Student: How can a nanobody grip a site on shikimate kinase where greasy helical side chains sit beside acidic groups and a loop?

The target is: MNYYLIGMMGSGKTTIGNLLSKELDHNFFDIDQIIEKNYKTTISNFFEIYGEKKFRDSESSMLKKLNGGIISCGGGIILNNDNISFMKDNGICILLKASTKTLKSRLNGNNSRPLLKQYKDKTKIDKIWKERREKYLYAADYKFNTDQKTPVQIASKIIETIFL

The starting nanobody is: QVQLQESGGGLVQPGGSLRLSCAASGSISSINGMGWYRQVPGKERELVATIMKAGLTFFADSARGRFTISRGNAKNTVYLQMNNLKPEDTAVYYCWSRNYRGPRGDTWGQGTQVTVSS

Predicted structure:
């Protein structure tokens, strides 16, 4: 069974995914980290060297290869409708929601330079959310608000709702 | 395969306490969630408490604040401490375990009766 974590950058997908993996004894995969390891570069440098199209192709290819675990997906995974269809057919999509105010706060306070390069400008977070909102909501089987909650509180709610 | 054995049930007066034990045997390395459900005749089993592999715990609203759940030293035994027991806590209590790593499967104990009565 695949459990896909989706949401904007700064929503806590990797942190919460690791907590779920430990409690549930599931494999944990982070698609962005796997791509970075395979190409020995950051996502930001990947875009500069190979371009966005190559990244989106690599992202979709990796999504289809991963099986059996908790899978942290990049913020743009839902931009390709084939990815949405694949995730719906092969597992459960879990949306981690945060207000744009919360996302801005987390990106500013948490060494946001690498995440800024991925989105090019963090002041555009409101615009990016507005453009992606409907795709996130359509893809999600479950939605969890992360505003003013710790990663442990969110992981606990996810386990209580889906795994108990 | 996993086998579960409960103990510690019995008759107790309202306000009293009981401690349930559940010992797991067999393929215990595959267990990542353990806990208790309870069942009143004619009703569905309901969750009472669960403890996860890394220590997160979950309680039904009716149990929160009165019951605690813990693991033994060997990690293959789980305890439910039930305090301030009420007549509505009367039920068969089933130990439960789940493997979250592979194909999802639940294992149930035989059950132990808890009766809270004057």
């Amino acid at each position: 069974m695949n459990y896909y974590l989706i949401g904007m950058m700064g929503s806590g997908k990797t942190t919460i995914g690791n907590l779920l993996s430990k409690e549930l004894d599931h494999n944990f995969f982070d698609i962005d980290q796997i791509i970075e390891k395979n190409y020995k570069t950051t996502i930001s440098n990947f875009f500069e060297i190979y371009g966005e199209k190559k990244f989106r192709d690599s992202e979709s290819s990796m999504l289809k290869k991963l099986n059996g675990g908790i899978i942290s997906c990049g913020g743009g995974i839902i931009l390709n409708n084939d990815n949405i269809s694949f995730m719906k057919d092969n597992g459960i999509c879990i949306l981690l929601k945060a207000s744009t105010k919360t996302l801005k706060s987390r990106l500013n306070g948490n060494n946001s330079r690498p995440l800024l390069k991925q989105y090019k400008d963090k002041t555009k977070i409101d615009k990016i959310w507005k453009e992606r909102r409907e795709k996130y909501l359509y893809a999600a089987d479950y939605k969890f608000n992360t505003d003013q909650k710790t990663p442990v509180q969110i992981a606990s709610k996810i386990i209580e709702t889906i795994f108990l | 395969q996993v086998q579960l054995q409960e103990s510690g049930g019995g008759l107790v007066q309202p306000g009293g306490s009981l401690r349930l034990s559940c010992a797991a045997s067999g393929s215990i390395s595959s267990i990542n969630g353990m806990g208790w459900y309870r069942q009143v005749p004619g009703k569905e089993r309901e969750l009472v408490a669960t403890i996860m592999k890394a220590g997160l715990t979950f309680f039904a609203d009716s149990a929160r604040g009165r019951f605690t759940i813990s693991r033994g030293n060997a990690k293959n035994t789980v305890y439910l401490q039930m305090n301030n027991l009420k007549p509505e806590d009367t039920a068969v209590y089933y130990c439960w375990s789940r493997n979250y790593r592979g194909p999802r499967g639940d294992t149930w104990g035989q059950g132990t009766q808890v009766t809270v009565s004057s």

Tutor: It must cover the nonpolar surface without leaving polar groups stranded. Every structure and binding verdict here is computed, with none measured. Numbering runs sequentially along each chain, not by an antibody scheme. Mutated residues are the binder's, and the partners they touch are the target's.

Student: The first candidate has Asn32 to Ser in CDR1 and Met52 to Phe in CDR2. Asn32 grazes Glu23, Leu24 and Asp25; Met52 rests against Glu23 and Ile159. What happens to the strength of the complex?

Tutor: It is predicted to rise, making this the current lead. Ser32 contacts Leu24 and hydrogen-bonds to its backbone, while Phe52 adds Leu24 and Leu164 to methionine's partners. The ring plausibly fills a nonpolar patch, though either mutation could be responsible.

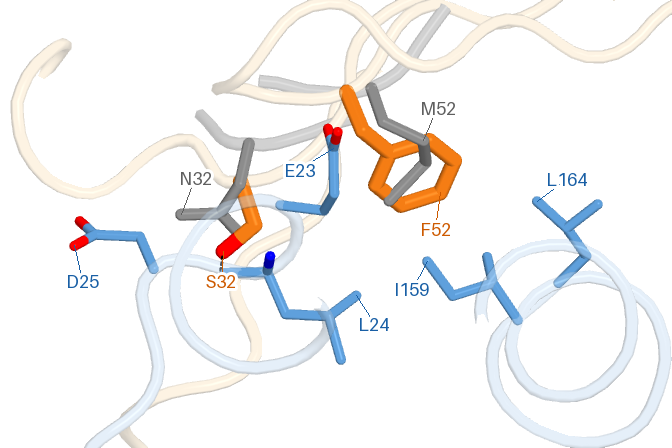
Asn32 to Ser and Met52 to Phe, with old side chains gray, new ones orange, and target Glu23, Leu24, Asp25, Ile159 and Leu164 blue. Dashes in these pictures mark polar contacts in a single prediction; the description keeps to bonds found in a majority of the models.

Student: Ile28 in CDR1 has no lasting target contact. Does Ile28 to Thr compromise recognition?

Tutor: Yes, predicted recognition suffers, so the current lead stays. Threonine makes no lasting contact either, leaving the loss unexplained.

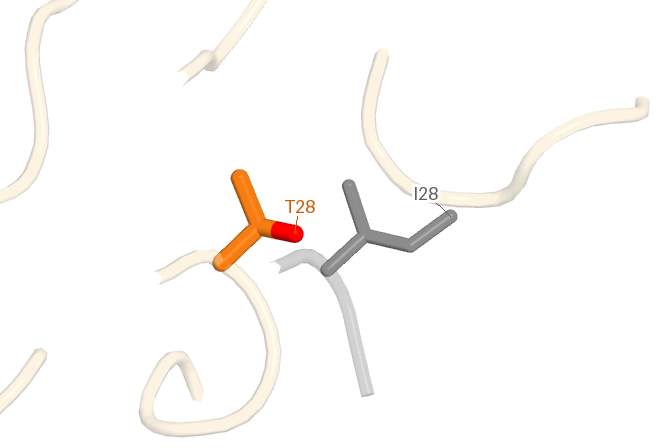
Ile28 to Thr, with no target residue close enough to draw.

Student: In CDR3, Arg98 hydrogen-bonds to the Phe163 backbone, while Gly105 has no steady partner. Do Arg98 to Lys and Gly105 to Pro weaken the interaction?

Tutor: Yes, in the model, and both are dropped. Neither new residue holds a contact. Lysine may lack arginine's reach, or proline may constrain the loop.

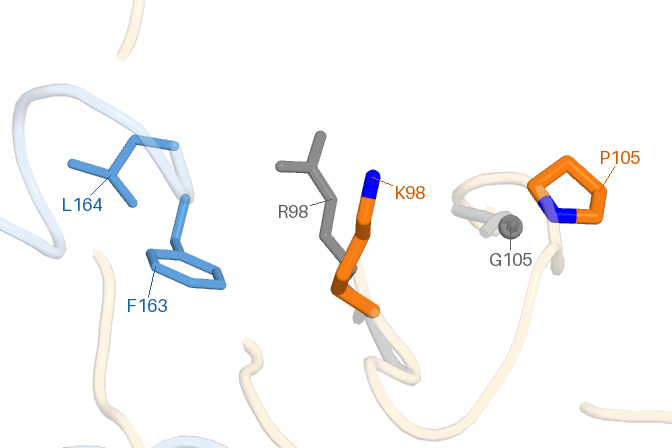
Arg98 to Lys and Gly105 to Pro, with target Phe163 and Leu164.

Student: How would Gly33 to Ala in CDR1 and Gly102 to Thr in CDR3 change the interaction? Neither glycine steadily touches the target.

Tutor: They are expected to strengthen it, and both join the current lead. Neither gains a contact, and binder Arg101 stops packing against Asp25. Replacing flexible glycines might steady the loops, but the contacts don't explain the gain.

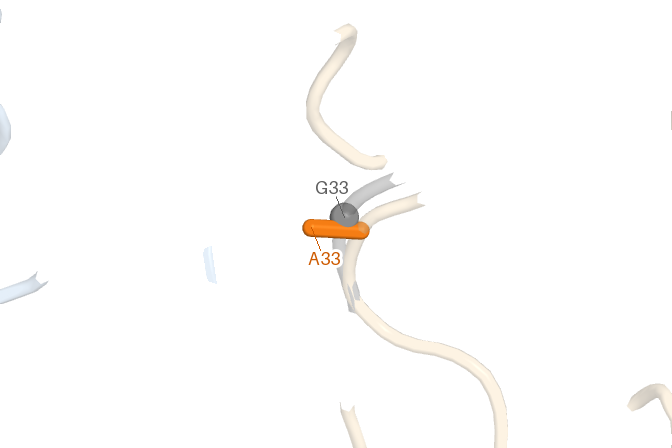
Gly33 to Ala, with no target residue within drawing range.

Student: Ala54 in CDR2 lies against Lys22 and Glu23, its backbone hydrogen-bonding to Glu23. After Ala54 to Gly, how well does the nanobody bind?

Tutor: About as well as before, by prediction, so alanine stays. The packing goes but the backbone bond survives, suggesting the methyl group matters little.

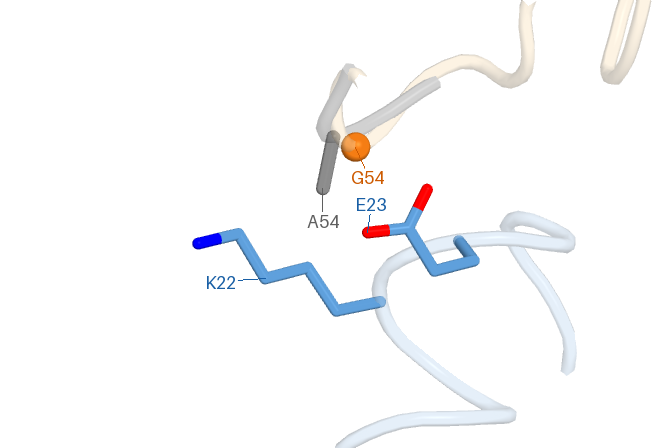
Ala54 to Gly beside target Lys22 and Glu23.

Student: Arg101 in CDR3 hydrogen-bonds to Asn27 and the Asp25 backbone. What does Arg101 to Tyr do to the complex?

Tutor: It greatly weakens the modelled complex and is set aside. Tyrosine packs against Asp25 and keeps that backbone bond, but loses Asn27. A positive charge probably suits this acidic spot better.

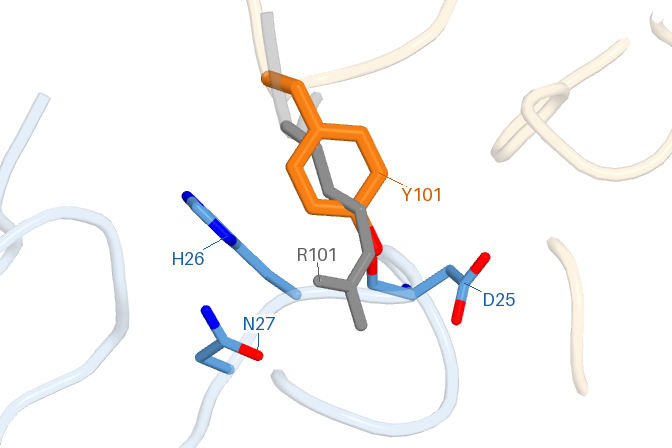
Arg101 to Tyr near target Asp25, His26 and Asn27.

Student: Tyr100 in CDR3 covers Leu24 and Phe163, hydrogen-bonds to the Phe163 backbone, and bonds to His26 through its own backbone. Does Tyr100 to Glu compromise recognition?

Tutor: Yes, severely in the prediction, so tyrosine stays. No reliable binding arrangement emerges. A carboxylate is presumably a poor substitute for a ring on nonpolar surface.

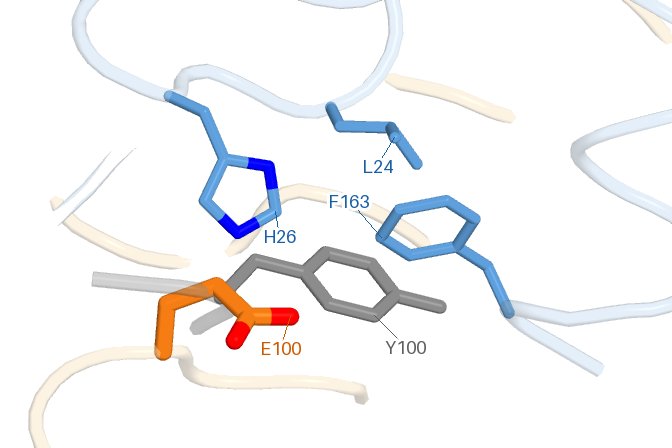
Tyr100 to Glu with target Leu24, His26 and Phe163.

Student: Do Ala54 to Asp, against Lys22 and Glu23, and Tyr100 to Leu, against Leu24 and Phe163, weaken the interaction?

Tutor: Yes, predicted binding falls sharply, and neither is kept. The nanobody cannot be placed with confidence. Aspartate may repel Glu23, and leucine lacks tyrosine's ring and hydroxyl.

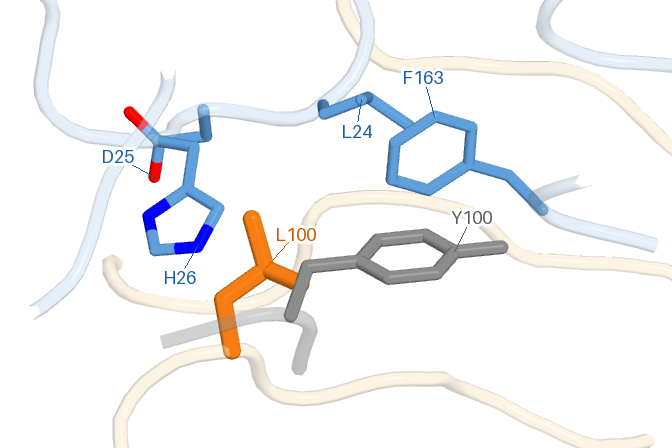
Tyr100 to Leu, overlaid on the earlier pose, with target Leu24, Asp25, His26 and Phe163.

Student: Phe58 in CDR2 contacts Ser156, Ile159, Glu160 and Leu164. How would Phe58 to Glu, with Ala54 to Tyr beside Lys22 and Glu23, change the interaction?

Tutor: They would weaken it greatly, the model suggests, so the current lead stands. The pose becomes uncertain. Glu58 would bring negative charge near Glu160 and nonpolar side chains, and Tyr54 might crowd its turn.

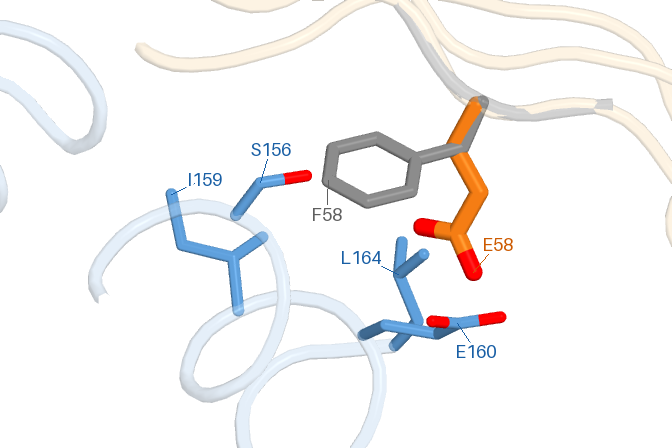
Phe58 to Glu, overlaid on the earlier pose, with target Ser156, Ile159, Glu160 and Leu164.

Student: Ser32 and Tyr100 both touch Leu24. After Ser32 to Arg and Tyr100 to Ile, how well does it bind?

Tutor: Far less well, by prediction, and both are discarded. No dependable pose appears. Arginine may not fit serine's space, and isoleucine may be unable to do the aromatic ring's job.

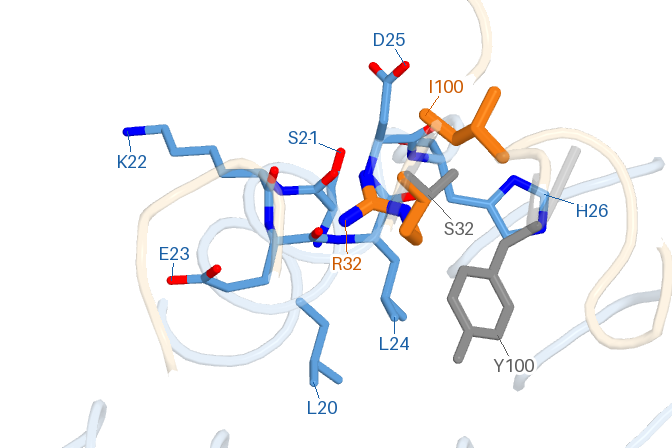
Ser32 to Arg and Tyr100 to Ile, overlaid on the earlier pose, along target Leu20 through His26.

Student: Phe52 and Phe58 share Ile159 and Leu164 as partners. What do Phe52 to Ser and Phe58 to Leu do to the complex?

Tutor: They weaken it drastically in the model, with no trustworthy pose, and are not adopted. Serine probably leaves the nonpolar patch uncovered, though leucine's share cannot be separated.

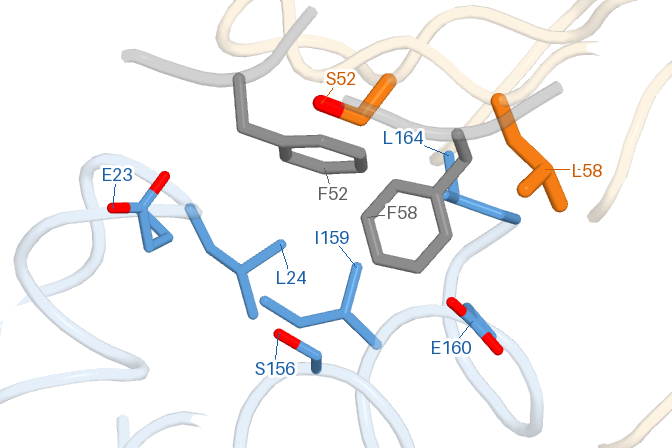
Phe52 to Ser and Phe58 to Leu, with target Glu23, Leu24, Ile159 and Leu164.

Student: Leu56 in CDR2 touches Glu23 and Ser156, with its backbone bonded to Glu23. Does Leu56 to Pro, plus Phe58 to Tyr over Ile159 and Leu164, compromise recognition?

Tutor: Yes, the predicted loss is large, so neither stays. Tyr58 gains a hydrogen bond to Glu23, but Pro56 and binder Lys53 lose their backbone bonds to it. Proline has no amide hydrogen to donate and may distort the turn.

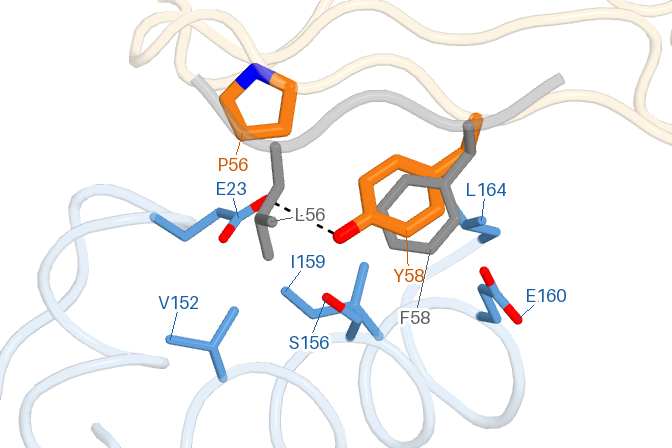
Leu56 to Pro and Phe58 to Tyr, with target Glu23, Ser156, Ile159, Glu160 and Leu164.

Student: Ser32 bonds to the Leu24 backbone, and Arg101 to Asn27 and the Asp25 backbone. Do Ser32 to Thr and Arg101 to Ser weaken the interaction?

Tutor: Yes, as modelled, and the current lead remains. Thr32 touches Leu24 without the hydrogen bond, and Ser101 only brushes Asp25. The missing polar links are the likely cost.

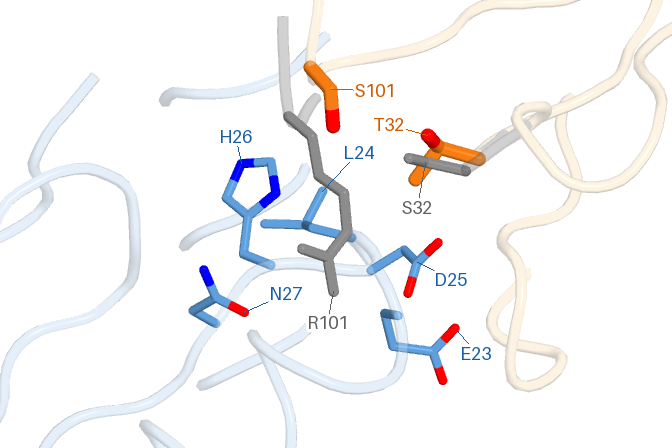
Ser32 to Thr and Arg101 to Ser along target Glu23 through Asn27.

Student: The backbone of Gly55 in CDR2 bonds to Glu23. How would Gly55 to Ala, with Phe58 to Trp over Ile159 and Leu164, change the interaction?

Tutor: The prediction shows little change, so neither is carried forward. Ala55 keeps the bond. Trp58 touches Leu164 and hydrogen-bonds to Glu160 but gives up Ser156 and Ile159, perhaps an even trade.

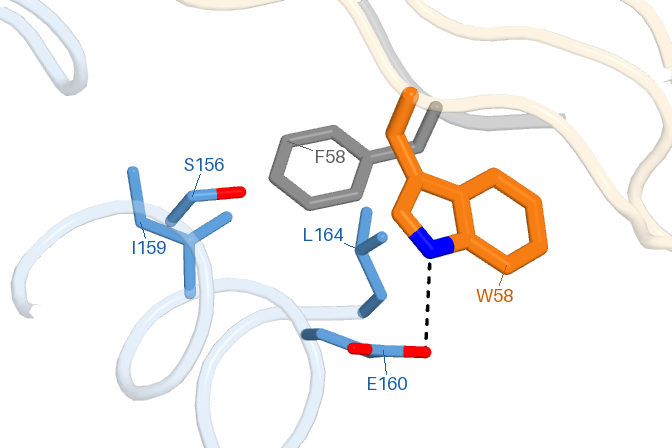
Phe58 to Trp with target Ser156, Ile159, Glu160 and Leu164.

Student: After Ala54 to Arg, beside Lys22 and Glu23, and Arg101 to Gln, beside Asp25 and Asn27, how well does it bind?

Tutor: Less well, by prediction, so both are dropped. Arg54 forms a salt bridge with Glu23, but binder Lys53 loses its Glu23 contacts and its packing on Asp25. Gln101 keeps only the Asp25 backbone bond. The new bridge apparently cannot cover those losses.

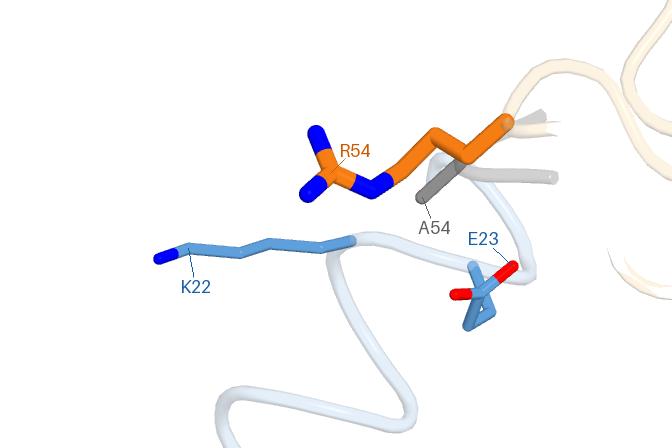
Ala54 to Arg beside target Lys22 and Glu23.

Student: Ser29 and Ile31 in CDR1 just skim Asp25. What do Ser29 to Ile and Ile31 to Asp do to the complex?

Tutor: They weaken the computed complex greatly, leaving no convincing pose, and are rejected. Such faint contacts explain little, though Asp31 might repel Asp25 or unsettle the loop.

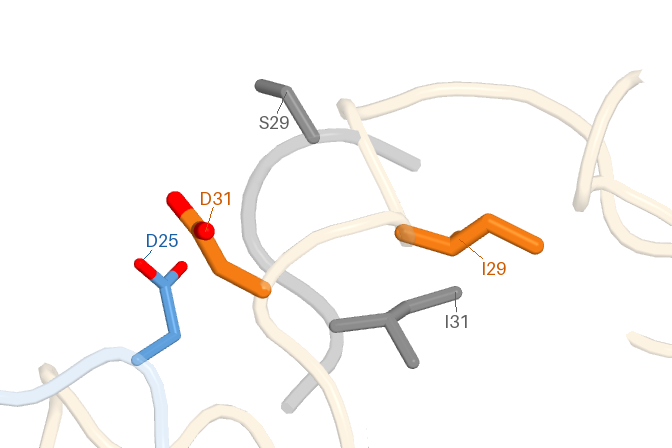
Ser29 to Ile and Ile31 to Asp, overlaid on the earlier pose, near target Asp25.

Student: Phe58 lies across Ser156, Ile159, Glu160 and Leu164. Does Phe58 to Ile compromise recognition?

Tutor: No, predicted recognition improves, and this becomes the current lead. Isoleucine keeps those partners except Ser156, while binder Thr50 loses touch with Leu164. A compact branched chain may fit more comfortably, though no added contact accounts for the gain.

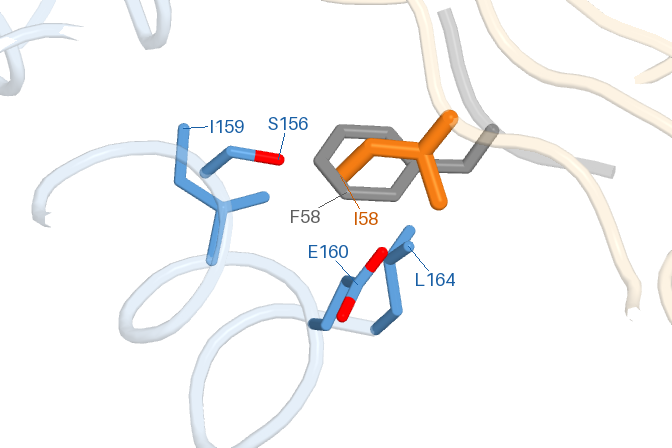
Phe58 to Ile with target Ser156, Ile159, Glu160 and Leu164.

Student: Phe52 and Ile58 both meet Ile159 and Leu164. Do Phe52 to Arg and Ile58 to Trp weaken the interaction?

Tutor: Yes, heavily in the model, with no credible pose, so neither is kept. Tryptophan was tolerated at 58 in another background, which points toward arginine's charge on the nonpolar patch.

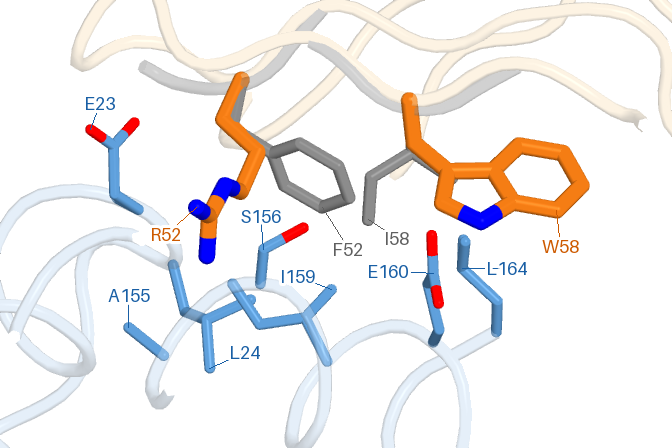
Phe52 to Arg and Ile58 to Trp, overlaid on the earlier pose, with target Glu23, Leu24, Ile159, Glu160 and Leu164.

Student: Which design is best overall?

Tutor: The one combining Asn32 to Ser, Gly33 to Ala, Met52 to Phe, Phe58 to Ile and Gly102 to Thr. It is predicted to bind far better than the start, with a confidently modelled interface.

Its sequence is: QVQLQESGGGLVQPGGSLRLSCAASGSISSISAMGWYRQVPGKERELVATIFKAGLTIFADSARGRFTISRGNAKNTVYLQMNNLKPEDTAVYYCWSRNYRTPRGDTWGQGTQVTVSS

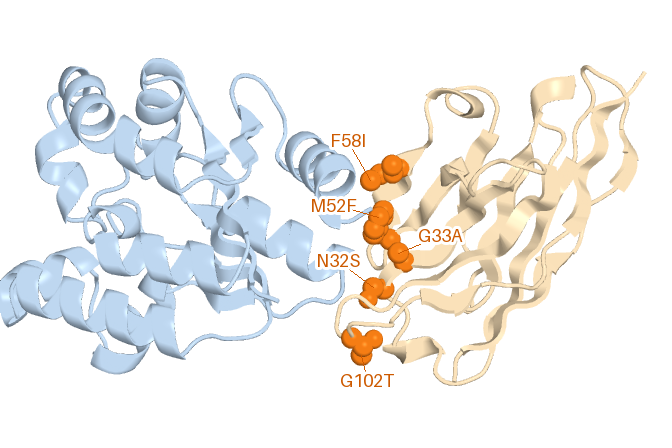
The final complex, with the target pale blue, the binder pale orange and the changed side chains as orange spheres.

Student: So what does this target want from a binder?

Tutor: The predictions favor nonpolar cover for the target's Leu24, Ile159, Phe163 and Leu164, supplied by the binder's Phe52, Ile58 and Tyr100. Position 58 does well without a ring, whereas every candidate lacking Tyr100 fares much worse.

Around that patch they favor polar anchors. Binder Ser32 bonds to the Leu24 backbone and Arg98 to the Phe163 backbone, while Lys53 and Arg101 form salt bridges with Asp25 in the final model. The binder's backbone from 53 to 56 holds Glu23, with a small residue at 54.

They argue against charge at 52, 58 or 100, proline at 56, acids near the target's Glu23 or Asp25, and replacing Arg101. Several of those warnings rest on paired mutations, so the blame is inferred.